# Minibinder mutations against a CheY-like response regulator

The target was a response regulator with a CheY-like receiver domain and a winged-helix DNA-binding domain.

Target sequence: MATILIIDDSPTDVRVFTTLLERAGHQVVAVSSAEEGIERVRTDMPNLVIMDVIMPGMNGFQATRTLTRDPKTQNVPIVMITTKSMETDRVWGLRQGARAFITKPVNEKELLACINELLPSEK

Starting binder sequence: MSKYKKQIISYTKQIIANLELIIKNAEKIGKSSSKKDIDEYSEDIIADAHVVKMLSLMLIDAIKKELAR

The predicted pose of the binder on its target:
């Protein structure tokens, strides 16, 4: 079980990911803006962040950069998930510090496997 | 109005908003003498340009779906 923060301004996407992750045994917290997400990471130090790219104001690339350049939050793994992208968008997201960049629609098994690989192991 | 027509309008408005952010950051670069600030504005421009590209792909997809109705 881990605490996962979703940063996504789409209520539909939040509901889908929350349902999937809670069924997998994770605790989920969701926020609807990059700015709120950054403050929530700093306060709560979740085990993993799911980051939407396209948001009003600060976008997911900028938020990822902010979190990965801050020594206090740089070790929190960030998985970017978005609807459409080109390979250059994926490369840019990984360059900002994201640990994975996934294009929707997302296969449930593959998403959970990705998350489990990035979460700290318990022995 | 169909779901796809609503998406077309929404994605277009978001593209315009991101282009305005790009313009504002480019203007800040022209007025700045700080290398740190110039680098930050440049990275923000690149991030916004990637979002415009992704929105454009979503826009094309919505147009194709509307035309296929």
């Amino acid at each position: 079980m881990a605490t996962i923060l979703i940063i996504d301004d789409s209520p539909t996407d939040v509901r889908v990911f929350t349902t999937l992750l809670e069924r997998a045994g994770h605790q989920v917290v969701a926020v609807s803006s990059a700015e709120e997400g950054i403050e929530r990471v700093r306060t709560d130090m979740p085990n993993l962040v799911i980051m939407d790219v396209i948001m009003p104001g600060m976008n997911g690339f900028q938020a990822t950069r902010t979190l990965t350049r801050d020594p206090k939050t740089q070790n929190v793994p960030i998985v970017m998930i978005t609807t459409k992208s080109m390979e250059t968008d994926r490369v840019w997201g990984l360059r900002q510090g994201a640990r994975a960049f996934i294009t929707k629609p997302v296969n449930e098994k593959e998403l959970l496997a990705c998350i489990n690989e990035l979460l700290p192991s318990e022995k | 109005m169909s779901k796809y027509k609503k998406q077309i309008i929404s994605y277009t408005k978001q593209i315009i908003a991101n282009l305005e952010l790009i313009i504002k950051n480019a203007e800040k670069i022209g007025k700045s003498s700080s290398k740190k600030d110039i680098d930050e504005y440049s990275e923000d421009i690149i991030a916004d340009a990637h979002v415009v590209k992704m929105l454009s792909l979503m826009l094309i997809d919505a147009i194709k779906k509307e035309l296929a109705r």

Every structure and every effect on binding described here came from a computational model's assessment of the interface, not from measurement.

## I46->L + K53->Y + M58->F

The first variant changed three residues on the binder's second helix. I46 had rested against target W92, and M58 against target I54, T83 and K84. K53 had touched target M86, hydrogen-bonded to T88 and formed a salt bridge with D89.

Predicted affinity decreased sharply, and the starting design remained the baseline. The variant could not be placed reliably on the target. Losing the lysine's polar contacts may have mattered, but no mutation could be blamed individually.

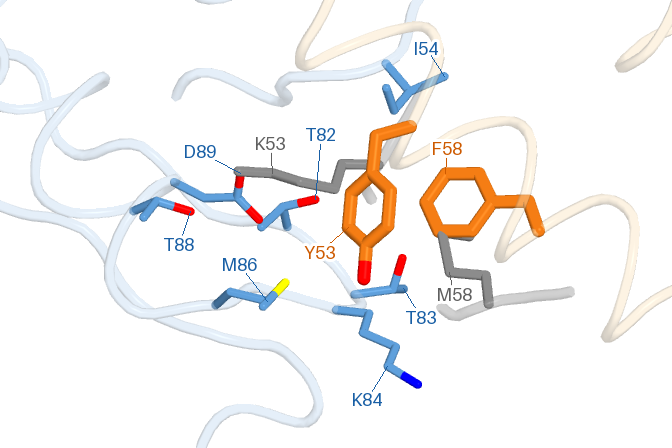
M58->F and K53->Y, with old side chains in gray and new ones in orange, near target I54, K84, M86, T88 and D89 in blue. The close-ups each come from a single predicted structure, whose polar contacts are dashed; only those that persist from model to model count as bonds in the text.

## H50->Y

Binder H50, in the middle of helix 2, lay against target F61, T88 and W92 and hydrogen-bonded to D89. With tyrosine there, predicted binding was essentially unchanged, and histidine was kept. Y50 touched target F61, D89 and W92 without the hydrogen bond, suggesting that another aromatic ring could do much the same job.

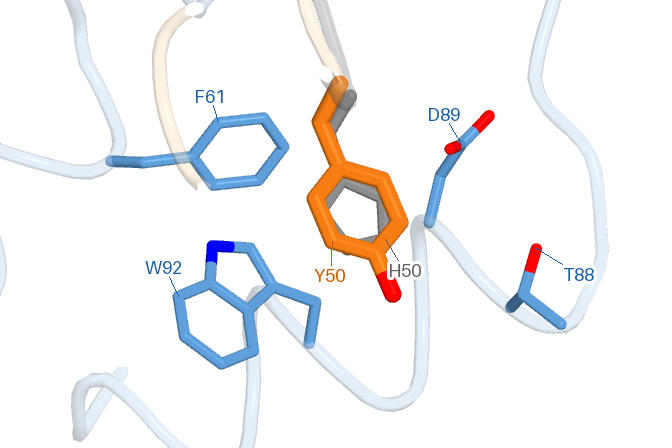
H50->Y beside target F61, T88, D89 and W92.

## M54->I

One turn further along, binder M54 reached across target V53, I54, F61, T82, K84, S85 and D89. Isoleucine was predicted to strengthen binding, and this variant became the baseline.

The new residue touched only target I54, F61, K84 and D89. Binder D61 gained a salt bridge with target K84, while binder M58 lost contact with target I54. A compact, less flexible side chain may have fitted this largely hydrophobic site better despite its shorter reach.

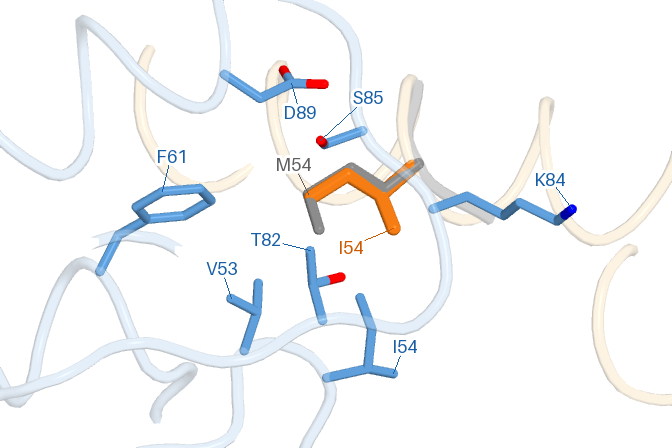
M54->I among target V53, I54, F61, K84 and D89.

## A47->F

Binder A47, on helix 2, only grazed target N59, F61, Q62 and W92. Replacing it with phenylalanine was predicted to diminish binding greatly, so the mutation was dropped. No dependable bound arrangement emerged, probably because the ring needed more room than the site offered.

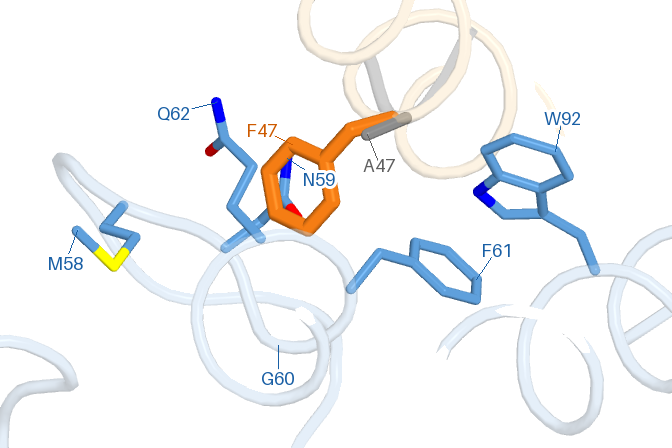
A47->F, laid onto the earlier design's pose, near target N59, F61, Q62 and W92.

## A47->G

Glycine removed the methyl group from the same lightly contacting binder alanine. Predicted affinity held about level, and the baseline kept A47. G47 still brushed target N59, F61 and W92, so the methyl group had apparently contributed little.

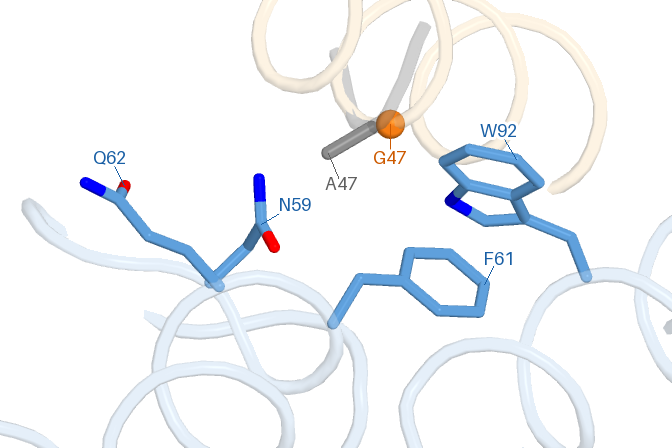
A47->G with target N59, F61, Q62 and W92.

## I54->L

Binder I54, which sat against target I54, F61, K84 and D89, was exchanged for its isomer leucine. Predicted affinity decreased steeply, and isoleucine stayed.

L54 kept target F61 and D89 but traded target I54 and K84 for V53 and S85, while binder M58 regained contact with target I54. Since methionine, isoleucine and leucine are all hydrophobic, shape probably made the difference: leucine branches further from the backbone than isoleucine and cannot flex as methionine does.

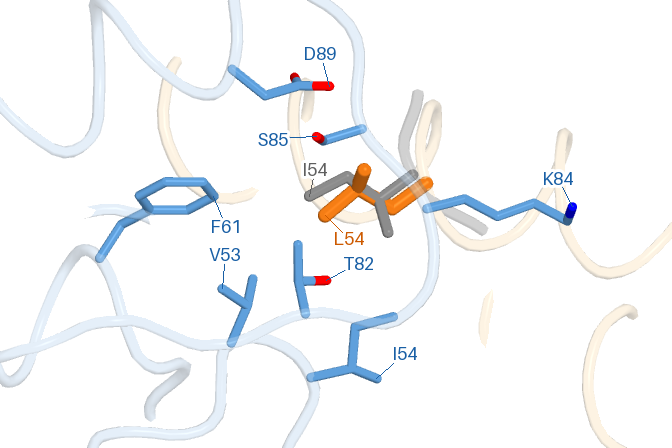
Binder I54->L among target V53, I54, F61, K84, S85 and D89.

## A47->V

Valine added two methyl groups to binder A47, in its loose contact with target N59, F61, Q62 and W92. The mutation was predicted to weaken binding substantially and was discarded.

V47 met target F61 and Q96. Binder E43 left target R65 for W92, and binder D44 lost its hydrogen bond to target Q62. Binder Q14 and E40 newly reached target P56 and R69, respectively. Bulk close to the backbone seemed to have shifted the helix.

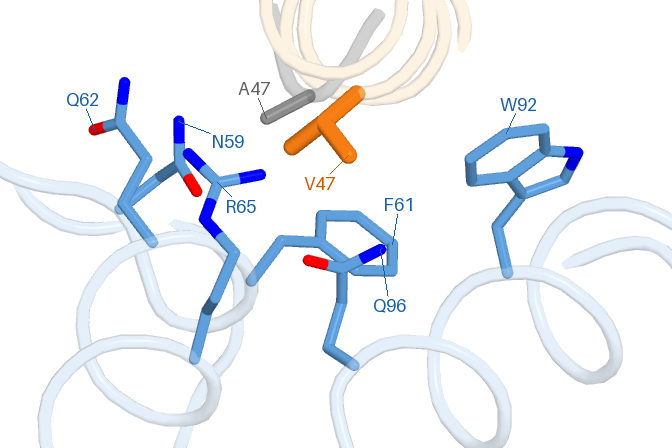
A47->V near target F61, Q62, R65, W92 and Q96.

## V51->I + K53->Y + D61->I

Along helix 2, binder V51 nestled against target I54, N59 and F61. Binder K53 engaged target M86, T88 and D89, and binder D61 paired with target K84. Mutating all three brought a large decrease in predicted affinity, leaving the baseline in place.

The binder's position became too uncertain to assign contacts. Removing the charged partners of target D89 and K84 was one plausible cause, and crowding at binder position 51 was another.

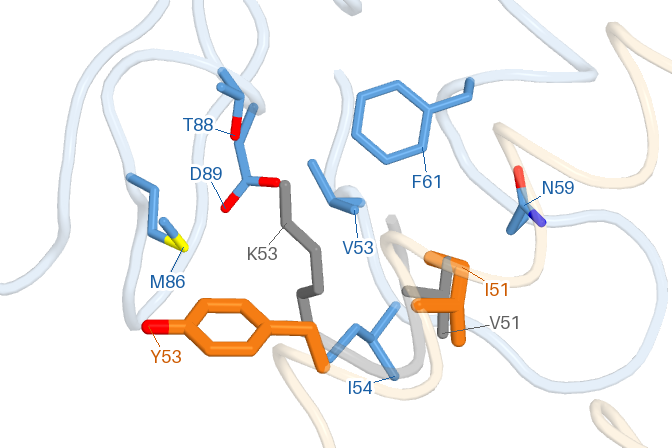
V51->I and K53->Y with target I54, N59, F61, M86, T88 and D89.

## E43->Y + D44->L + A47->L

Earlier in helix 2, binder E43 formed salt bridges with target R65 and R69. Binder D44 paired with target R65 and hydrogen-bonded to Q62, while binder A47 skimmed the surface around target F61. The combined mutations were predicted to weaken binding severely and were not retained.

Y43 lay against target R65, W92 and Q96, hydrogen-bonding to the last. L44 touched target Q62, and L47 touched F61, Q62, W92 and Q96. Binder E40, D48 and H50 gained polar contacts, but binder I54 lost target K84. The added packing probably could not offset lost charge pairing or crowding at position 47.

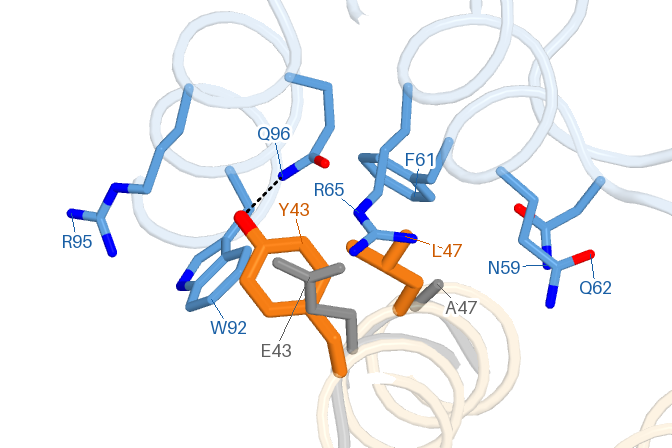
E43->Y and A47->L near target F61, Q62, R65, W92 and Q96.

## A47->K + K53->Q + L55->W

This variant replaced binder A47, lying lightly by target F61 and W92; binder K53, the salt-bridge partner of target D89; and binder L55, which leaned on target I54. Predicted affinity decreased greatly, and the baseline stood. No trustworthy complex was obtained, so contacts could not explain the result. Added bulk and altered charge were both possible causes.

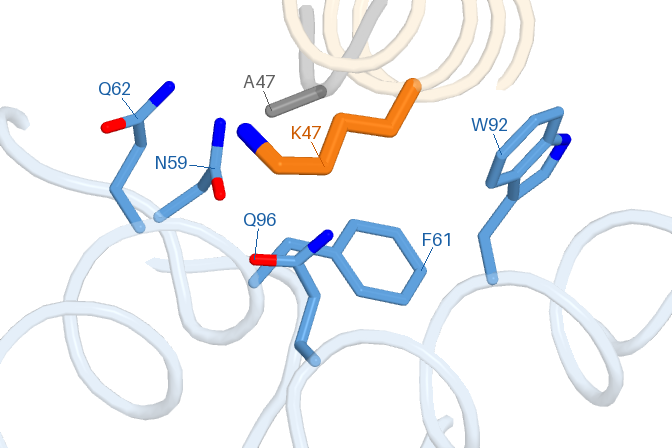
A47->K beside target N59, F61, Q62, W92 and Q96.

## A47->D

Aspartate introduced a negative charge where binder A47 had made glancing contact with target N59, F61, Q62 and W92. It was predicted to boost binding and was carried into the baseline.

D47 rested on target F61, formed a salt bridge with R65 and hydrogen-bonded to W92, although binder D44 lost its hydrogen bond to target Q62. Aspartate is short and, unlike valine, unbranched at its first side-chain carbon, which probably let it fit while reaching the arginine and the indole NH.

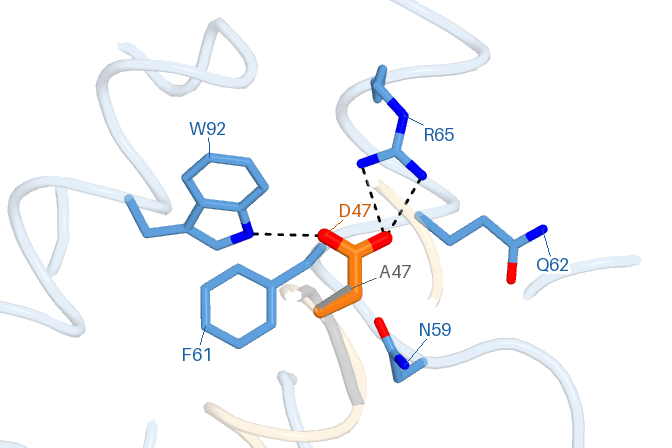
A47->D with target N59, F61, Q62, R65 and W92.

## E43->L

Leucine removed the charge of binder E43, which had paired with target R65 and R69. Predicted binding hardly moved, and the baseline retained glutamate. L43 lay against target R65 and W92, and binder E40 took over the salt bridge to target R69. These gains may have balanced the lost ion pairs.

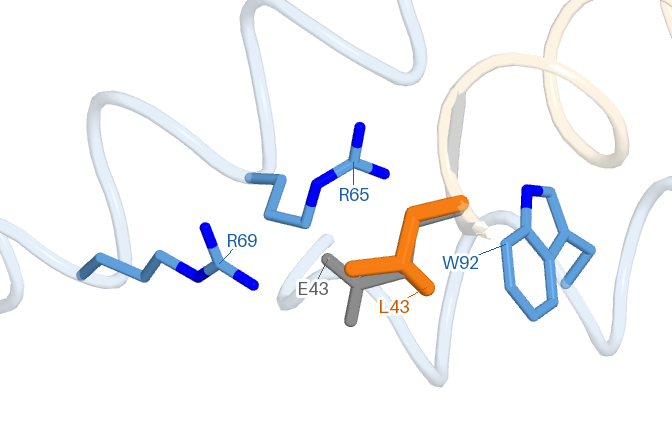
E43->L beside target R65, R69 and W92.

## H50->G

Glycine removed the binder ring that had contacted target F61, T88, D89 and W92. This was predicted to diminish binding sharply, so H50 stayed. G50 made only faint contact with target F61 and D89. Given that tyrosine had been tolerated, the site seemed to need a ring to fill it, though glycine may also have loosened the helix.

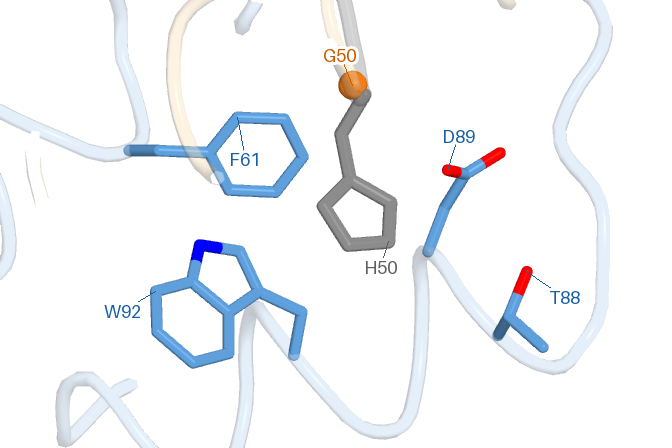
H50->G near target F61, T88, D89 and W92.

## I8->M

Binder I8 sat on helix 1 and had no persistent contact with the target. Methionine left predicted affinity about the same and was not adopted. It made no lasting contact either, which probably explained the lack of effect.

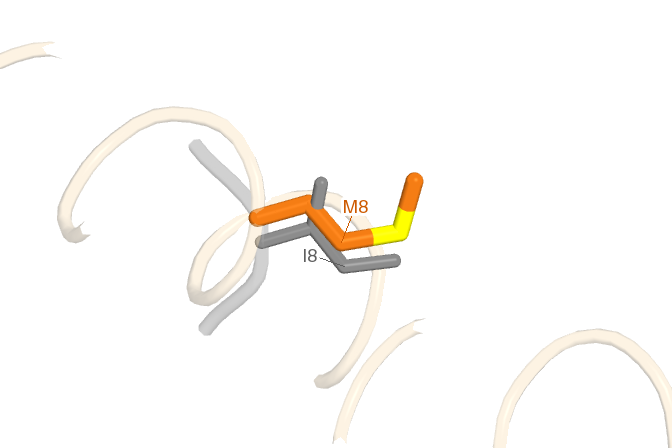
I8->M, with no target residue close enough to be drawn.

## I46->T

Binder I46, which leaned against target W92, became the smaller and more polar threonine. There was no appreciable change in predicted binding, and the baseline kept isoleucine. T46 still touched target W92, suggesting that a modest contact was enough here.

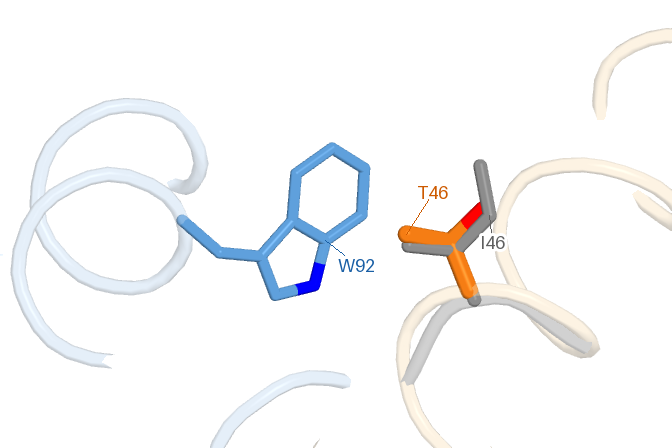
I46->T beside target W92.

## D47->S

Binder D47 touched target F61, paired with R65 and hydrogen-bonded to W92. Serine was predicted to weaken binding, and aspartate remained.

S47 preserved the contact with target F61 and the bond to W92, and binder D44 recovered its hydrogen bond to target Q62. The salt bridge from position 47 to target R65 was gone, pointing to charge as a likely source of aspartate's advantage.

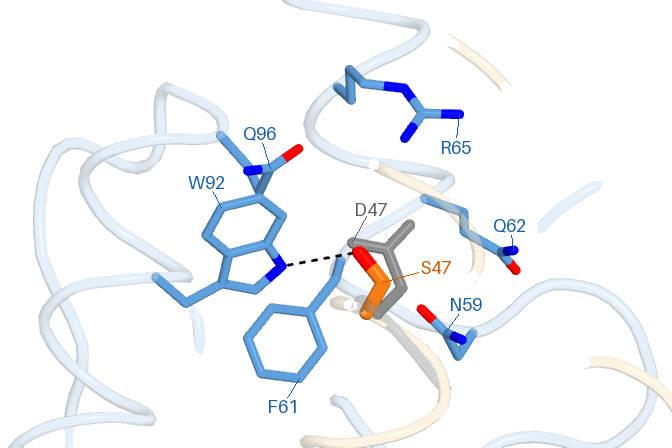
D47->S with target F61, Q62, R65 and W92.

## I54->T + L55->V + L57->I

Late in helix 2, binder I54 contacted target I54, F61 and D89. Binder L55 also touched target I54, and binder L57 lay along target K84 and S85. With all three mutated, predicted affinity decreased heavily, and the variant was set aside.

T54 and V55 each touched only target I54, and I57 only target K84, while binder E43 gained contact with target W92. Thinner hydrophobic coverage was a likely cause, though each mutation's share was unknown.

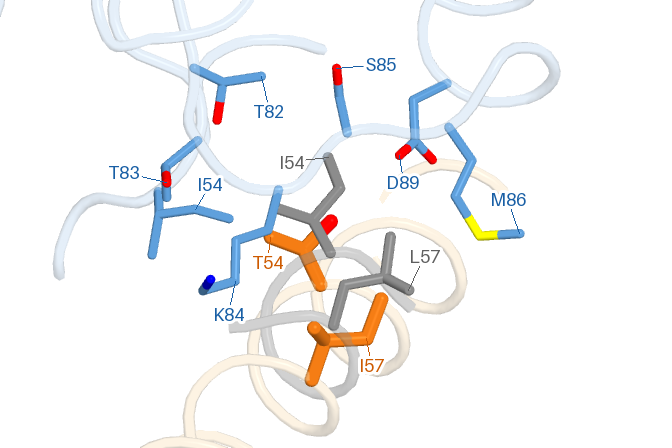
Binder I54->T and L57->I near target I54, K84, S85 and D89.

## D39->E + E43->L + D48->Y

On helix 2, binder D39 had no stable target contact, E43 paired with target R65 and R69, and D48 hydrogen-bonded to target N59. Predicted affinity increased with the three mutations, and the variant became the baseline.

E39 stayed out of steady contact, L43 rested on target R65 and W92, and Y48 both lay against and hydrogen-bonded to target Q62. Binder D44 regained its bond to that glutamine, binder D47 now touched it, and binder E40 paired with target R69. Fuller engagement of Q62 may have helped. E43->L alone had been neutral, but the other two were never tested separately, so the gain belonged to the set.

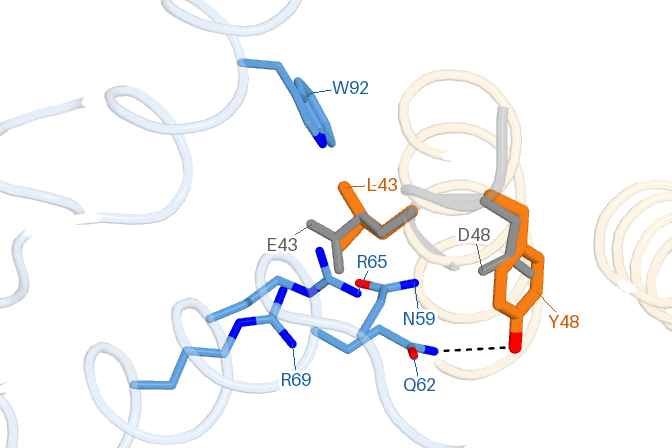
E43->L and D48->Y with target N59, Q62, R65, R69 and W92.

## Final design

The best design overall carried D39->E + E43->L + A47->D + D48->Y + M54->I. It was predicted to bind far more strongly than the starting design, and its interface was modelled with confidence.

Final binder sequence: MSKYKKQIISYTKQIIANLELIIKNAEKIGKSSSKKDIEEYSLDIIDYAHVVKILSLMLIDAIKKELAR

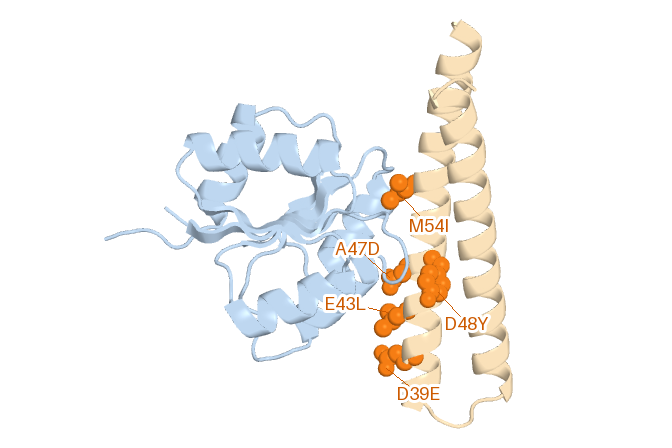
The whole final complex, with the target in pale blue, the binder in pale orange and the side chains that differ from the start as orange spheres.

## What the predictions favored

Binder helix 2 carried the interface. At its center, the predictions favored a ring at position 50, histidine or tyrosine, against target F61 and W92. At position 54 they preferred isoleucine to methionine, and by a wide margin to leucine. Binder V51, L55, L57 and M58 extended the hydrophobic face over the target loops around I54 and K84.

Near target R65 and R69, the favored binder had acidic residues at 40, 44 and 47, with aspartate the best residue tried at 47. Position 43 accepted glutamate or leucine, and 46 accepted isoleucine or threonine. Tyrosine at 48, facing target Q62, was favored as part of a combination. Binder K53 and D61 complemented target D89 and K84, though neither was mutated alone.

The predictions argued against valine or larger hydrophobic residues at 47, removing the ring at 50, placing leucine at 54, and combinations that thinned the hydrophobic face or gave up binder K53.